# Designing a minibinder against thiamine-phosphate synthase

A phenylalanine sits on a surface helix of thiamine-phosphate synthase, close to an arginine, a methionine and a proline. It marks one end of the site addressed here by a 74-residue helical minibinder. Nothing was tested at the bench, and all structures and effects on binding are a model's predictions.

Target sequence: MQYDLYVVTDEGLSRGLTHPELARRAIAGSADVIQLRDKKCDCDYLLRCAMEMREDCNKAGVTFIVNDRLDVALQSQADGVHIGQSDMPLKFARRVAPKGFIIGVSAGTVEEALRAEHDGADYIGFGPVFPTGSKADAGPVCGLDLLREVRRRVSIPVVAIGGINAANAPEVLAAGADGLAVISAVVSQEDVTAAARNLKAIISQYRLSGRQ

Starting binder: MSKKEKKKLRKESKKFVDMLDEMIEEVEEEIKEAKDAGDDSEEAEEYKEFLYLILHILDMIKLIFKLEVHEALK

In silico complex, binder last:
């Protein structure tokens, strides 16, 4: 399971692209994981997007994750679901999901990361690592030192998220992140494919230098 | 499907979805109350898991129904 470039779709942050259009462009840019994230649309629209994106991801060998909605993830046959601290319990999601289903969990503290690992999460989405503008209500900035601590304390993959872009990606990788999750650094760009490709190149160069 | 038949399907499907939404809201309220009670007993945890199962089933019924109506109205 490769988490190097993890692109989260967002229609509102895009330049008029739908979730499936964003996914196709990010895939063309060598994204390793696509997450469908939309907290505002109707559930039937979300499911239709998920079904189309799952097809595109599957053909390309890209992992497809649905945010929050276990029902949509299962019905679309996504590879997994990503859940937050206030969503359904991880143990419930694991009980309902088929074997091999990927469950990622958001964490903003070492304690939350350790608990998620103990409860059987497949990966941690850790952040926000850097400030993310008006989304400050999403939780306090964790920073690179806390990311290093989490990387030392857990054995499962740690995917860093929050304010990550081409300029700061090397620092996040140096802190031990197993993958970089991005939204606006890719989906808000005029050329989504080129933005994804650039970030993937940065990650690949870092890995080849022997740093991780 | 005729224009008249499509209009009837839209009306009847909305009634069903509204009923599902009311049931979903009731289960969500029950989950919130169970969480707020702060009871960590095995029985309380099993009850919460049961509520999440009910919610999941209702969500799935709603998704499948809305998808089928969407396809029929194409």
């Amino acid at each position: 399971m490769q988490y190097d470039l993890y692109v989260v779709t967002d229609e509102g942050l895009s330049r008029g692209l739908t979730h499936p259009e964003l996914a196709r462009r990010a895939i063309a840019g060598s994204a390793d994981v696509i997450q469908l994230r939309d907290k505002k649309c109707d559930c039937d629209y979300l499911l239709r997007c998920a079904m189309e994106m799952r097809e595109d991801c599957n053909k390309a060998g890209v992992t497809f994750i649905v945010n929050d909605r276990l029902d949509v993830a299962l019905q679309s046959q996504a590879d997994g679901v990503h859940i937050g601290q206030s969503d359904m319990p991880l143990k419930f999601a694991r009980r309902v999901a088929p074997k091999g289903f990927i469950i990622g969990v958001s964490a903003g503290t070492v304690e939350e990361a350790l608990r998620a690992e103990h409860d059987g999460a497949d990966y941690i989405g850790f952040g926000p690592v850097f400030p993310t503008g008006s989304k400050a209500d999403a939780g306090p900035v964790c920073g690179l030192d806390l990311l290093r601590e989490v990387r030392r304390r857990v054995s499962i993959p740690v995917v860093a998220i929050g304010g990550i872009n081409a300029a700061n990606a090397p620092e996040v990788l140096a802190a031990g992140a197993d993958g970089l999750a991005v939204i606006s650094a890719v989906v808000s760009q005029e050329d989504v494919t080129a933005a994804a490709r650039n970030l993937k190149a940065i990650i690949s160069q870092y890995r080849l230098s022997g740093r991780q | 499907m005729s224009k008249k038949e499509k209009k009837k399907l839209r009306k009847e499907s909305k009634k069903f979805v509204d009923m599902l939404d009311e049931m979903i809201e009731e289960v969500e309220e029950e989950i919130k109350e169970a969480k707020d009670a702060g009871d960590d007993s095995e029985e309380a945890e099993e009850y919460k898991e049961f509520l999440y199962l009910i919610l999941h089933i209702l969500d799935m019924i709603k998704l499948i129904f809305k998808l089928e109506v969407h396809e029929a109205l194409k």

The binder lay against the site through its second helix. At one end, its Glu49, Tyr52 and Leu53 faced the target patch formed by Met88, Pro89, Phe92 and Arg95. In the middle, binder His56, Asp59, Met60 and Leu63 gathered around target Asp71. At the other end, binder Lys62, Lys66, Leu67 and His70 met the target helix bearing Cys43, Asp44, Leu47 and Arg48.

Each candidate carried one binder mutation and was compared with the parent, meaning the best design up to that point.

## 1. His70→Trp

Predicted affinity rose with His70→Trp, and this candidate became the parent. Both rings rested against target Arg48, but the broader indole probably gave the arginine more surface to lie on and a better partner for cation–π interaction. The gain came even though binder Met60 lost contact with target Gln75.

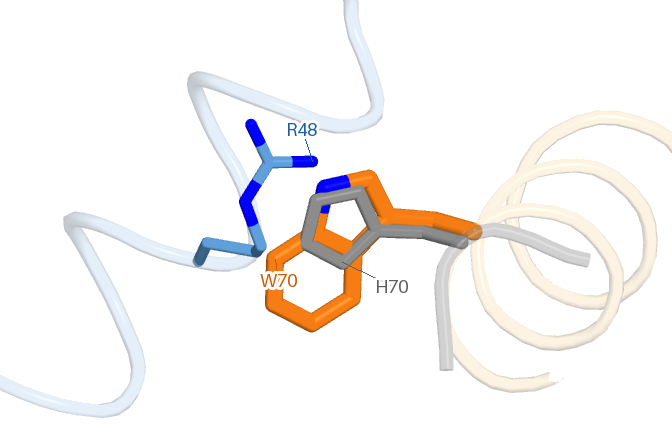
His70→Trp beside target Arg48, with the old side chain gray, the new one orange and target residues blue. Throughout, dashed lines are the polar contacts of just the one model drawn; the discussion ignores those that don't recur across predictions.

## 2. Glu49→Gln

Glu49→Gln was predicted to be deleterious and was dropped. The glutamate had formed a salt bridge with target Arg95, whereas the neutral amide leaned on target Phe92. That modest packing, and the return of binder Met60 to target Gln75, apparently did not repay the lost charge pair.

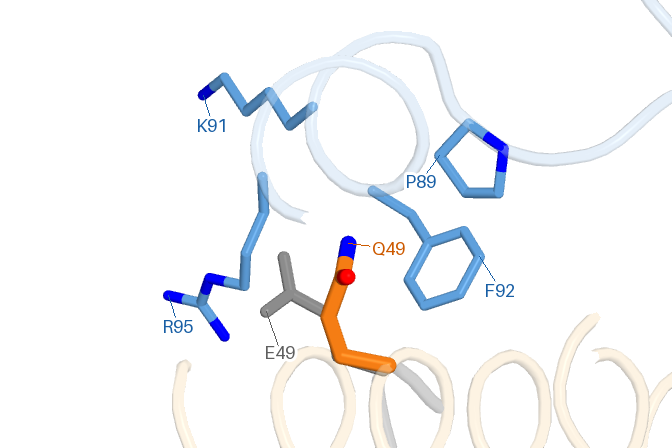
Glu49→Gln with target Pro89, Lys91, Phe92 and Arg95.

## 3. Trp70→Gln

With Trp70→Gln, predicted affinity fell sharply, so the tryptophan stayed. Glutamine made hydrogen bonds to target Asp44 and Arg48 in place of the ring's packing on Arg48. Exposed hydrogen bonds compete with water, which may explain why they were a poor exchange for an aromatic face.

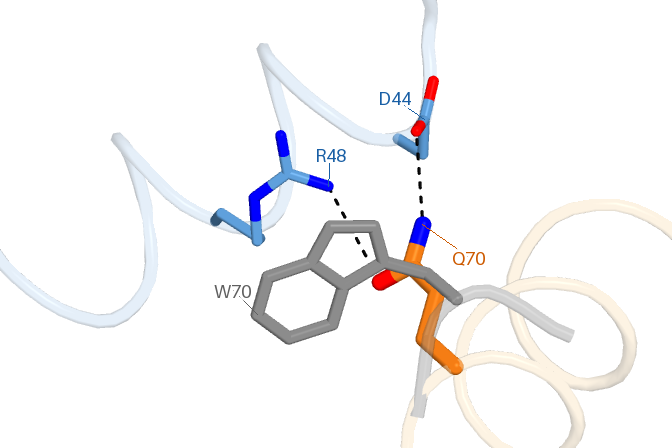
Trp70→Gln with target Asp44 and Arg48.

## 4. Leu67→Ile

Leu67→Ile lowered predicted affinity and was not kept. Both isomers packed against target Leu47, so the contacts alone did not explain the loss. Isoleucine branches closer to the backbone and favors helices less than leucine does, either of which could have mattered.

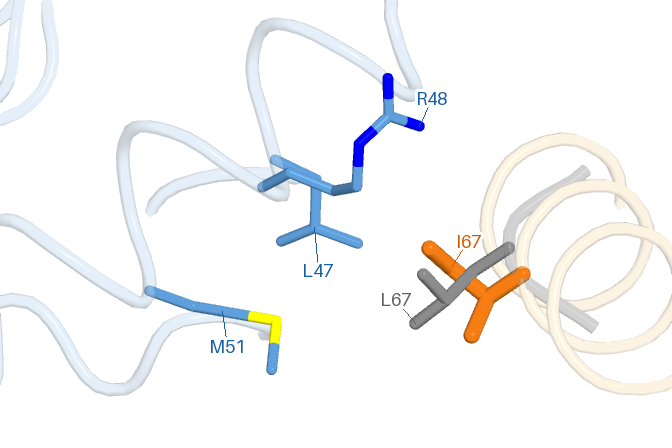
Leu67→Ile with target Leu47, Arg48 and Met51.

## 5. Glu49→Arg

Glu49→Arg was predicted to be strongly deleterious and was discarded. The model could no longer place the binder with confidence. In the parent's arrangement, the mutation would have replaced the salt bridge to target Arg95 with two facing positive charges, making repulsion a likely cause.

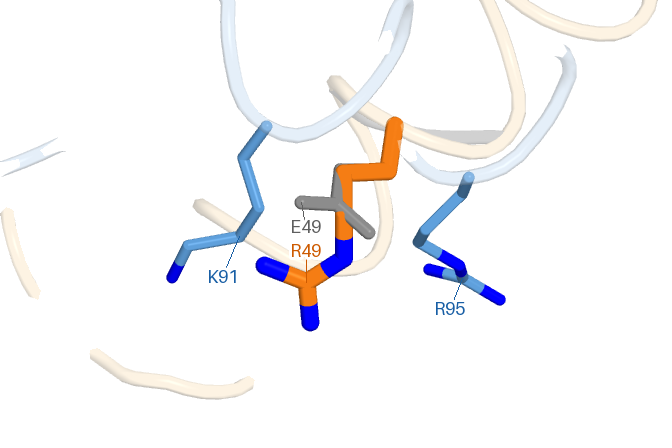
Glu49→Arg laid onto the parent's pose, with target Lys91 and Arg95.

## 6. Leu67→Val

Predicted affinity fell steeply with Leu67→Val, and the parent was retained. The shorter side chain only grazed target Leu47, and binder Trp70 also came off target Arg48. Valine shares isoleucine's early branch but has less reach, and it seemed to loosen this whole end of the interface.

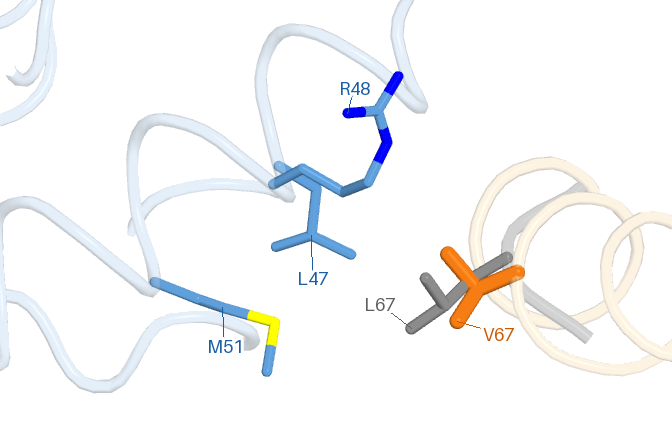
Leu67→Val with target Leu47, Arg48 and Met51.

## 7. Glu49→Phe

Glu49→Phe was predicted to be beneficial and joined Trp70 in the new parent. The salt bridge gave way to a ring packed against target Phe92 and Arg95, while binder Leu67 gained contact with target Arg48. Glutamine had also given up the charge, but phenylalanine plausibly offered enough nonpolar surface to more than compensate.

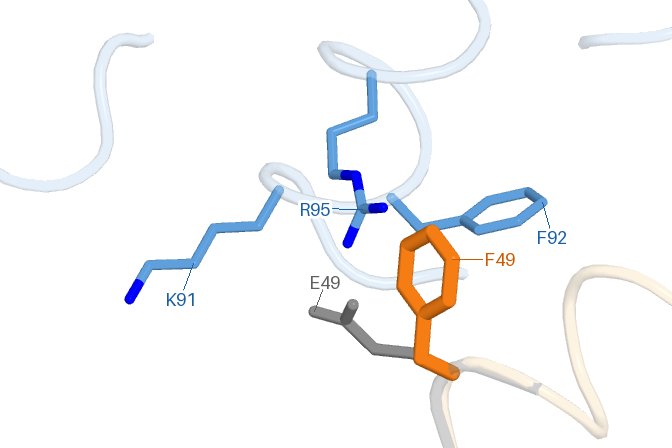
Glu49→Phe with target Lys91, Phe92 and Arg95.

## 8. Phe49→Ser

Phe49→Ser caused a large fall in predicted affinity and was rejected. Serine scarcely reached target Phe92 and Arg95, both of which the ring had covered. It offered neither aromatic bulk nor a negative charge, the features that appeared useful at this position.

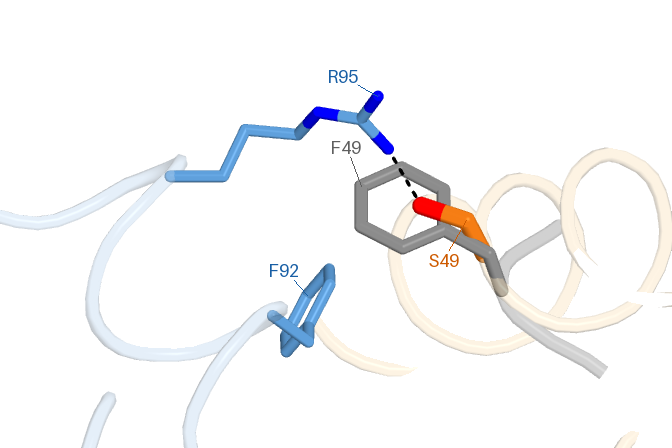
Phe49→Ser with target Phe92 and Arg95.

## 9. Leu67→Phe

Leu67→Phe was predicted to be neutral, and leucine remained. The ring kept the contacts with target Leu47 and Arg48 and extended to Met51. There was evidently room for a larger side chain, but touching more of the target brought no clear advantage.

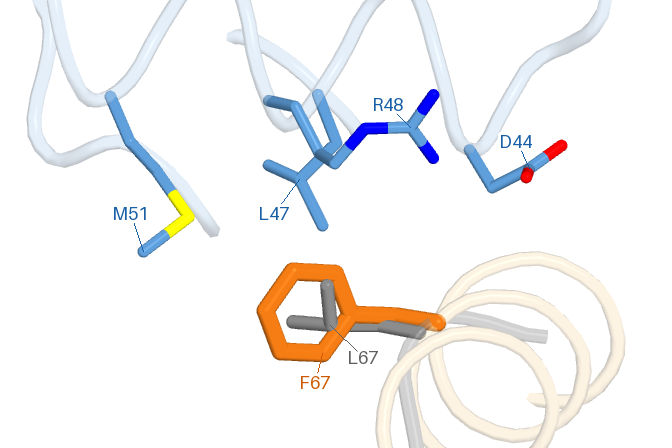
Leu67→Phe with target Asp44, Leu47, Arg48 and Met51.

## 10. Leu63→Arg

Predicted affinity fell heavily with Leu63→Arg, which was set aside. Leucine had nestled among target Cys43, Leu47, Asp71, Val72 and Gln75, whereas the mutant had no reliable docked arrangement. A long, charged side chain probably could not fit this largely nonpolar hollow, even with an aspartate at its edge.

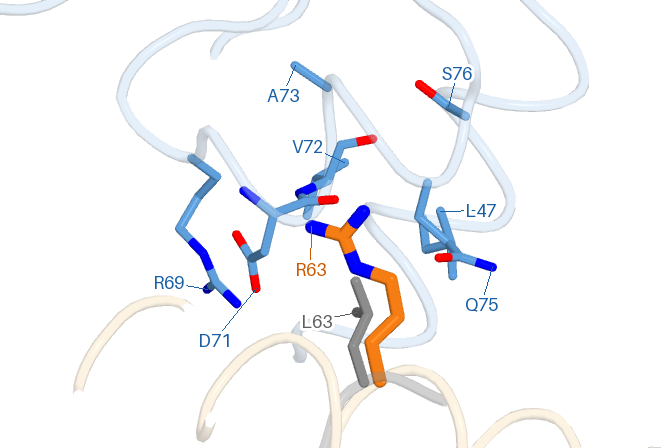
Leu63→Arg laid onto the parent's pose, with target Leu47, Arg69, Asp71, Val72, Ala73, Gln75 and Ser76.

## 11. Lys35→Pro

Lys35→Pro left predicted affinity about level and was not adopted. The lysine, in the binder's first helix, had only brushed target Ser86, and proline made no lasting contact. Binder Glu46 gained a salt bridge to target Arg95, without net benefit. Proline often disrupts helices, but this position seemed too peripheral to matter much.

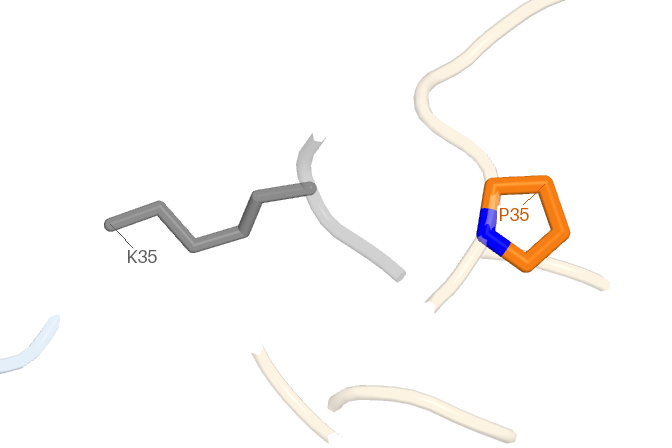
Lys35→Pro with the old binder laid onto the new pose and no target residue near enough to draw.

## 12. His56→Leu

His56→Leu raised predicted affinity and was carried forward with Phe49 and Trp70. Leucine kept the histidine's contacts with target Leu70, Asp71 and Phe92 but not Val96. A nonpolar side chain probably suited this mostly hydrophobic spot better than an imidazole. Binder Glu46 also paired with target Arg95 and binder Ile64 met target Gln75, so the benefit may have been partly indirect.

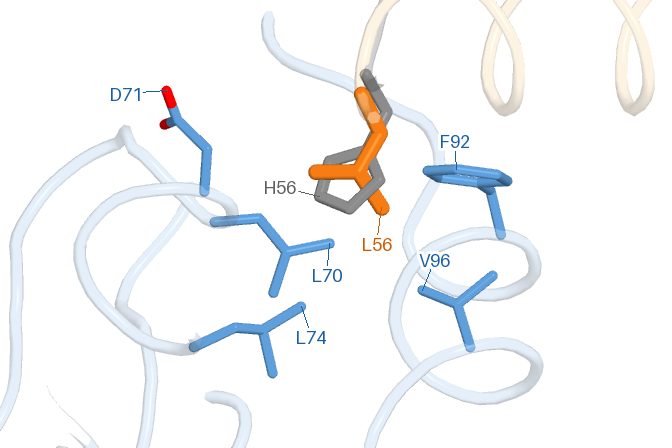
His56→Leu with target Leu70, Asp71, Leu74, Phe92 and Val96.

## 13. Tyr52→Thr

Tyr52→Thr was predicted to be severely deleterious, so tyrosine was kept. Its ring had spanned target Met88, Pro89 and Phe92, and without it the binder's placement became uncertain. Aromatic rings pack well against methionine and proline, and threonine was presumably too small to substitute.

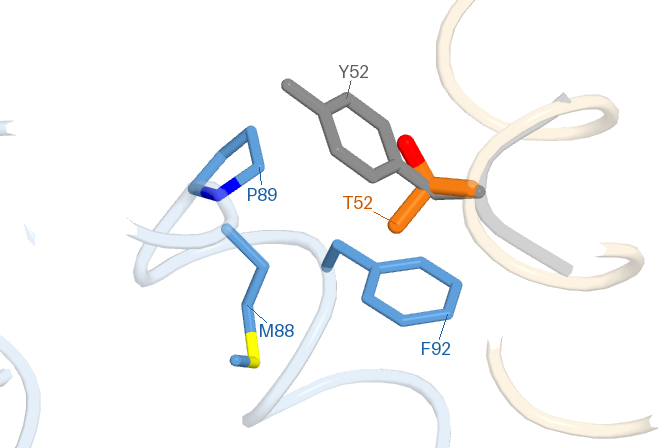
Tyr52→Thr laid onto the parent's pose, with target Met88, Pro89 and Phe92.

## 14. Ile64→Val

Predicted affinity was essentially unchanged by Ile64→Val, and the parent stood. Isoleucine had packed against target Gln75, which valine hardly touched. This contact appeared to contribute little, unlike the packing lost when valine replaced binder Leu67.

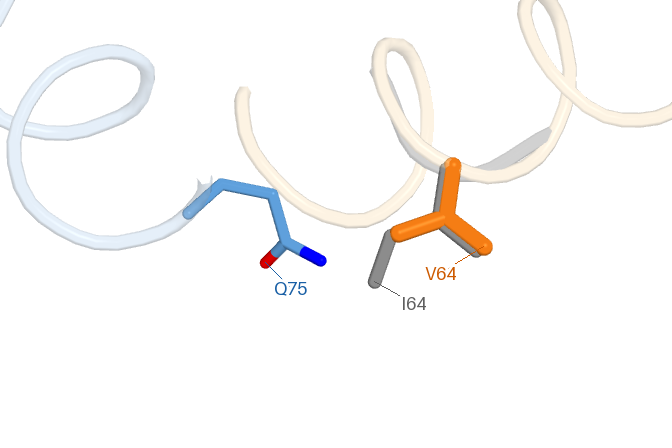
Ile64→Val beside target Gln75.

## 15. Phe65→Asn

Phe65→Asn reduced predicted affinity and was abandoned. Neither side chain made steady contact with the target, so direct interactions did not account for the result. Binder Leu56 picked up target Leu74 while binder Ile64 left target Gln75. The phenylalanine may have supported the binder's own fold and thereby positioned the binding helix.

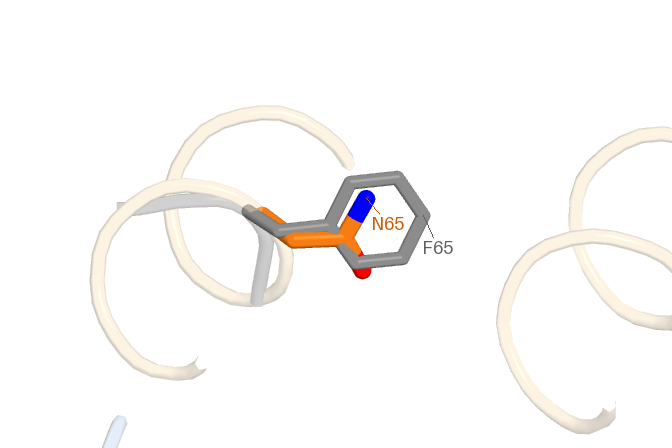
Phe65→Asn, with no target residue near enough to draw.

## 16. Lys66→Phe

Lys66→Phe sent predicted affinity down sharply and was not retained. The ring still packed on target Cys43 and Asp44 but could not replace lysine's salt bridge to Asp44. Binder Leu56 gained target Leu74, but binder Ile64 lost target Gln75, and both Leu67 and Trp70 lost target Arg48. The charge pair may therefore have helped seat this end of the helix.

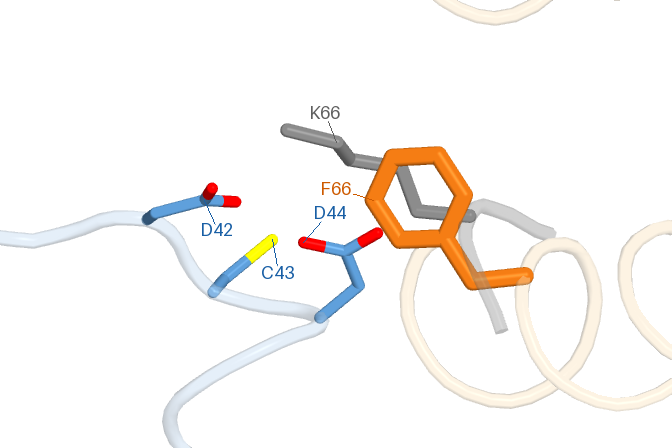
Lys66→Phe with target Asp42, Cys43 and Asp44.

## The final design

The best design was candidate 12, which combined Glu49→Phe, His56→Leu and His70→Trp. Its predicted affinity was far above that of the starting binder, and its interface was modelled with confidence.

Final binder: MSKKEKKKLRKESKKFVDMLDEMIEEVEEEIKEAKDAGDDSEEAEEYKFFLYLILLILDMIKLIFKLEVWEALK

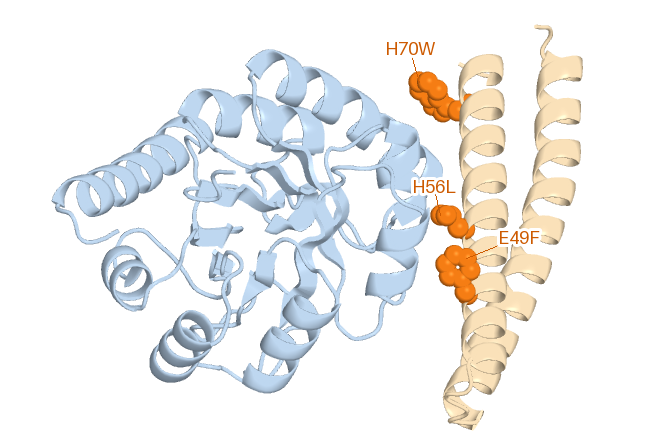
The final complex, with the target pale blue, the binder pale orange and the side chains that differ from the start shown as orange spheres.

## What this target wants

The predictions favored a helix with aromatic side chains at both ends of its binding face and leucines between them. At one end, binder Phe49 covered target Phe92, Arg95 and Val96, while binder Tyr52 lay across target Met88, Pro89 and Phe92. At the other, binder Trp70 rested on target Arg48. Both of these target arginines were well served by rings, and Arg95 still found a charged partner in binder Glu46.

In the middle, the models favored binder Leu56 against target Leu70 and Phe92, and binder Leu63 in the hollow by target Leu47 and Val72. Binder position 67 suited leucine or phenylalanine against target Leu47. Binder position 66 preferred lysine to a ring, probably for its salt bridge to target Asp44. Binder Phe65 was worth keeping despite making no steady target contact, whereas positions 35 and 64 tolerated the mutations tried. Binder Asp59 remained close to the like-charged target Asp71, but no alternative was examined.

The predictions argued against arginine at binder positions 49 and 63, small or neutral polar replacements for the aromatic residues, and β-branched side chains at position 67.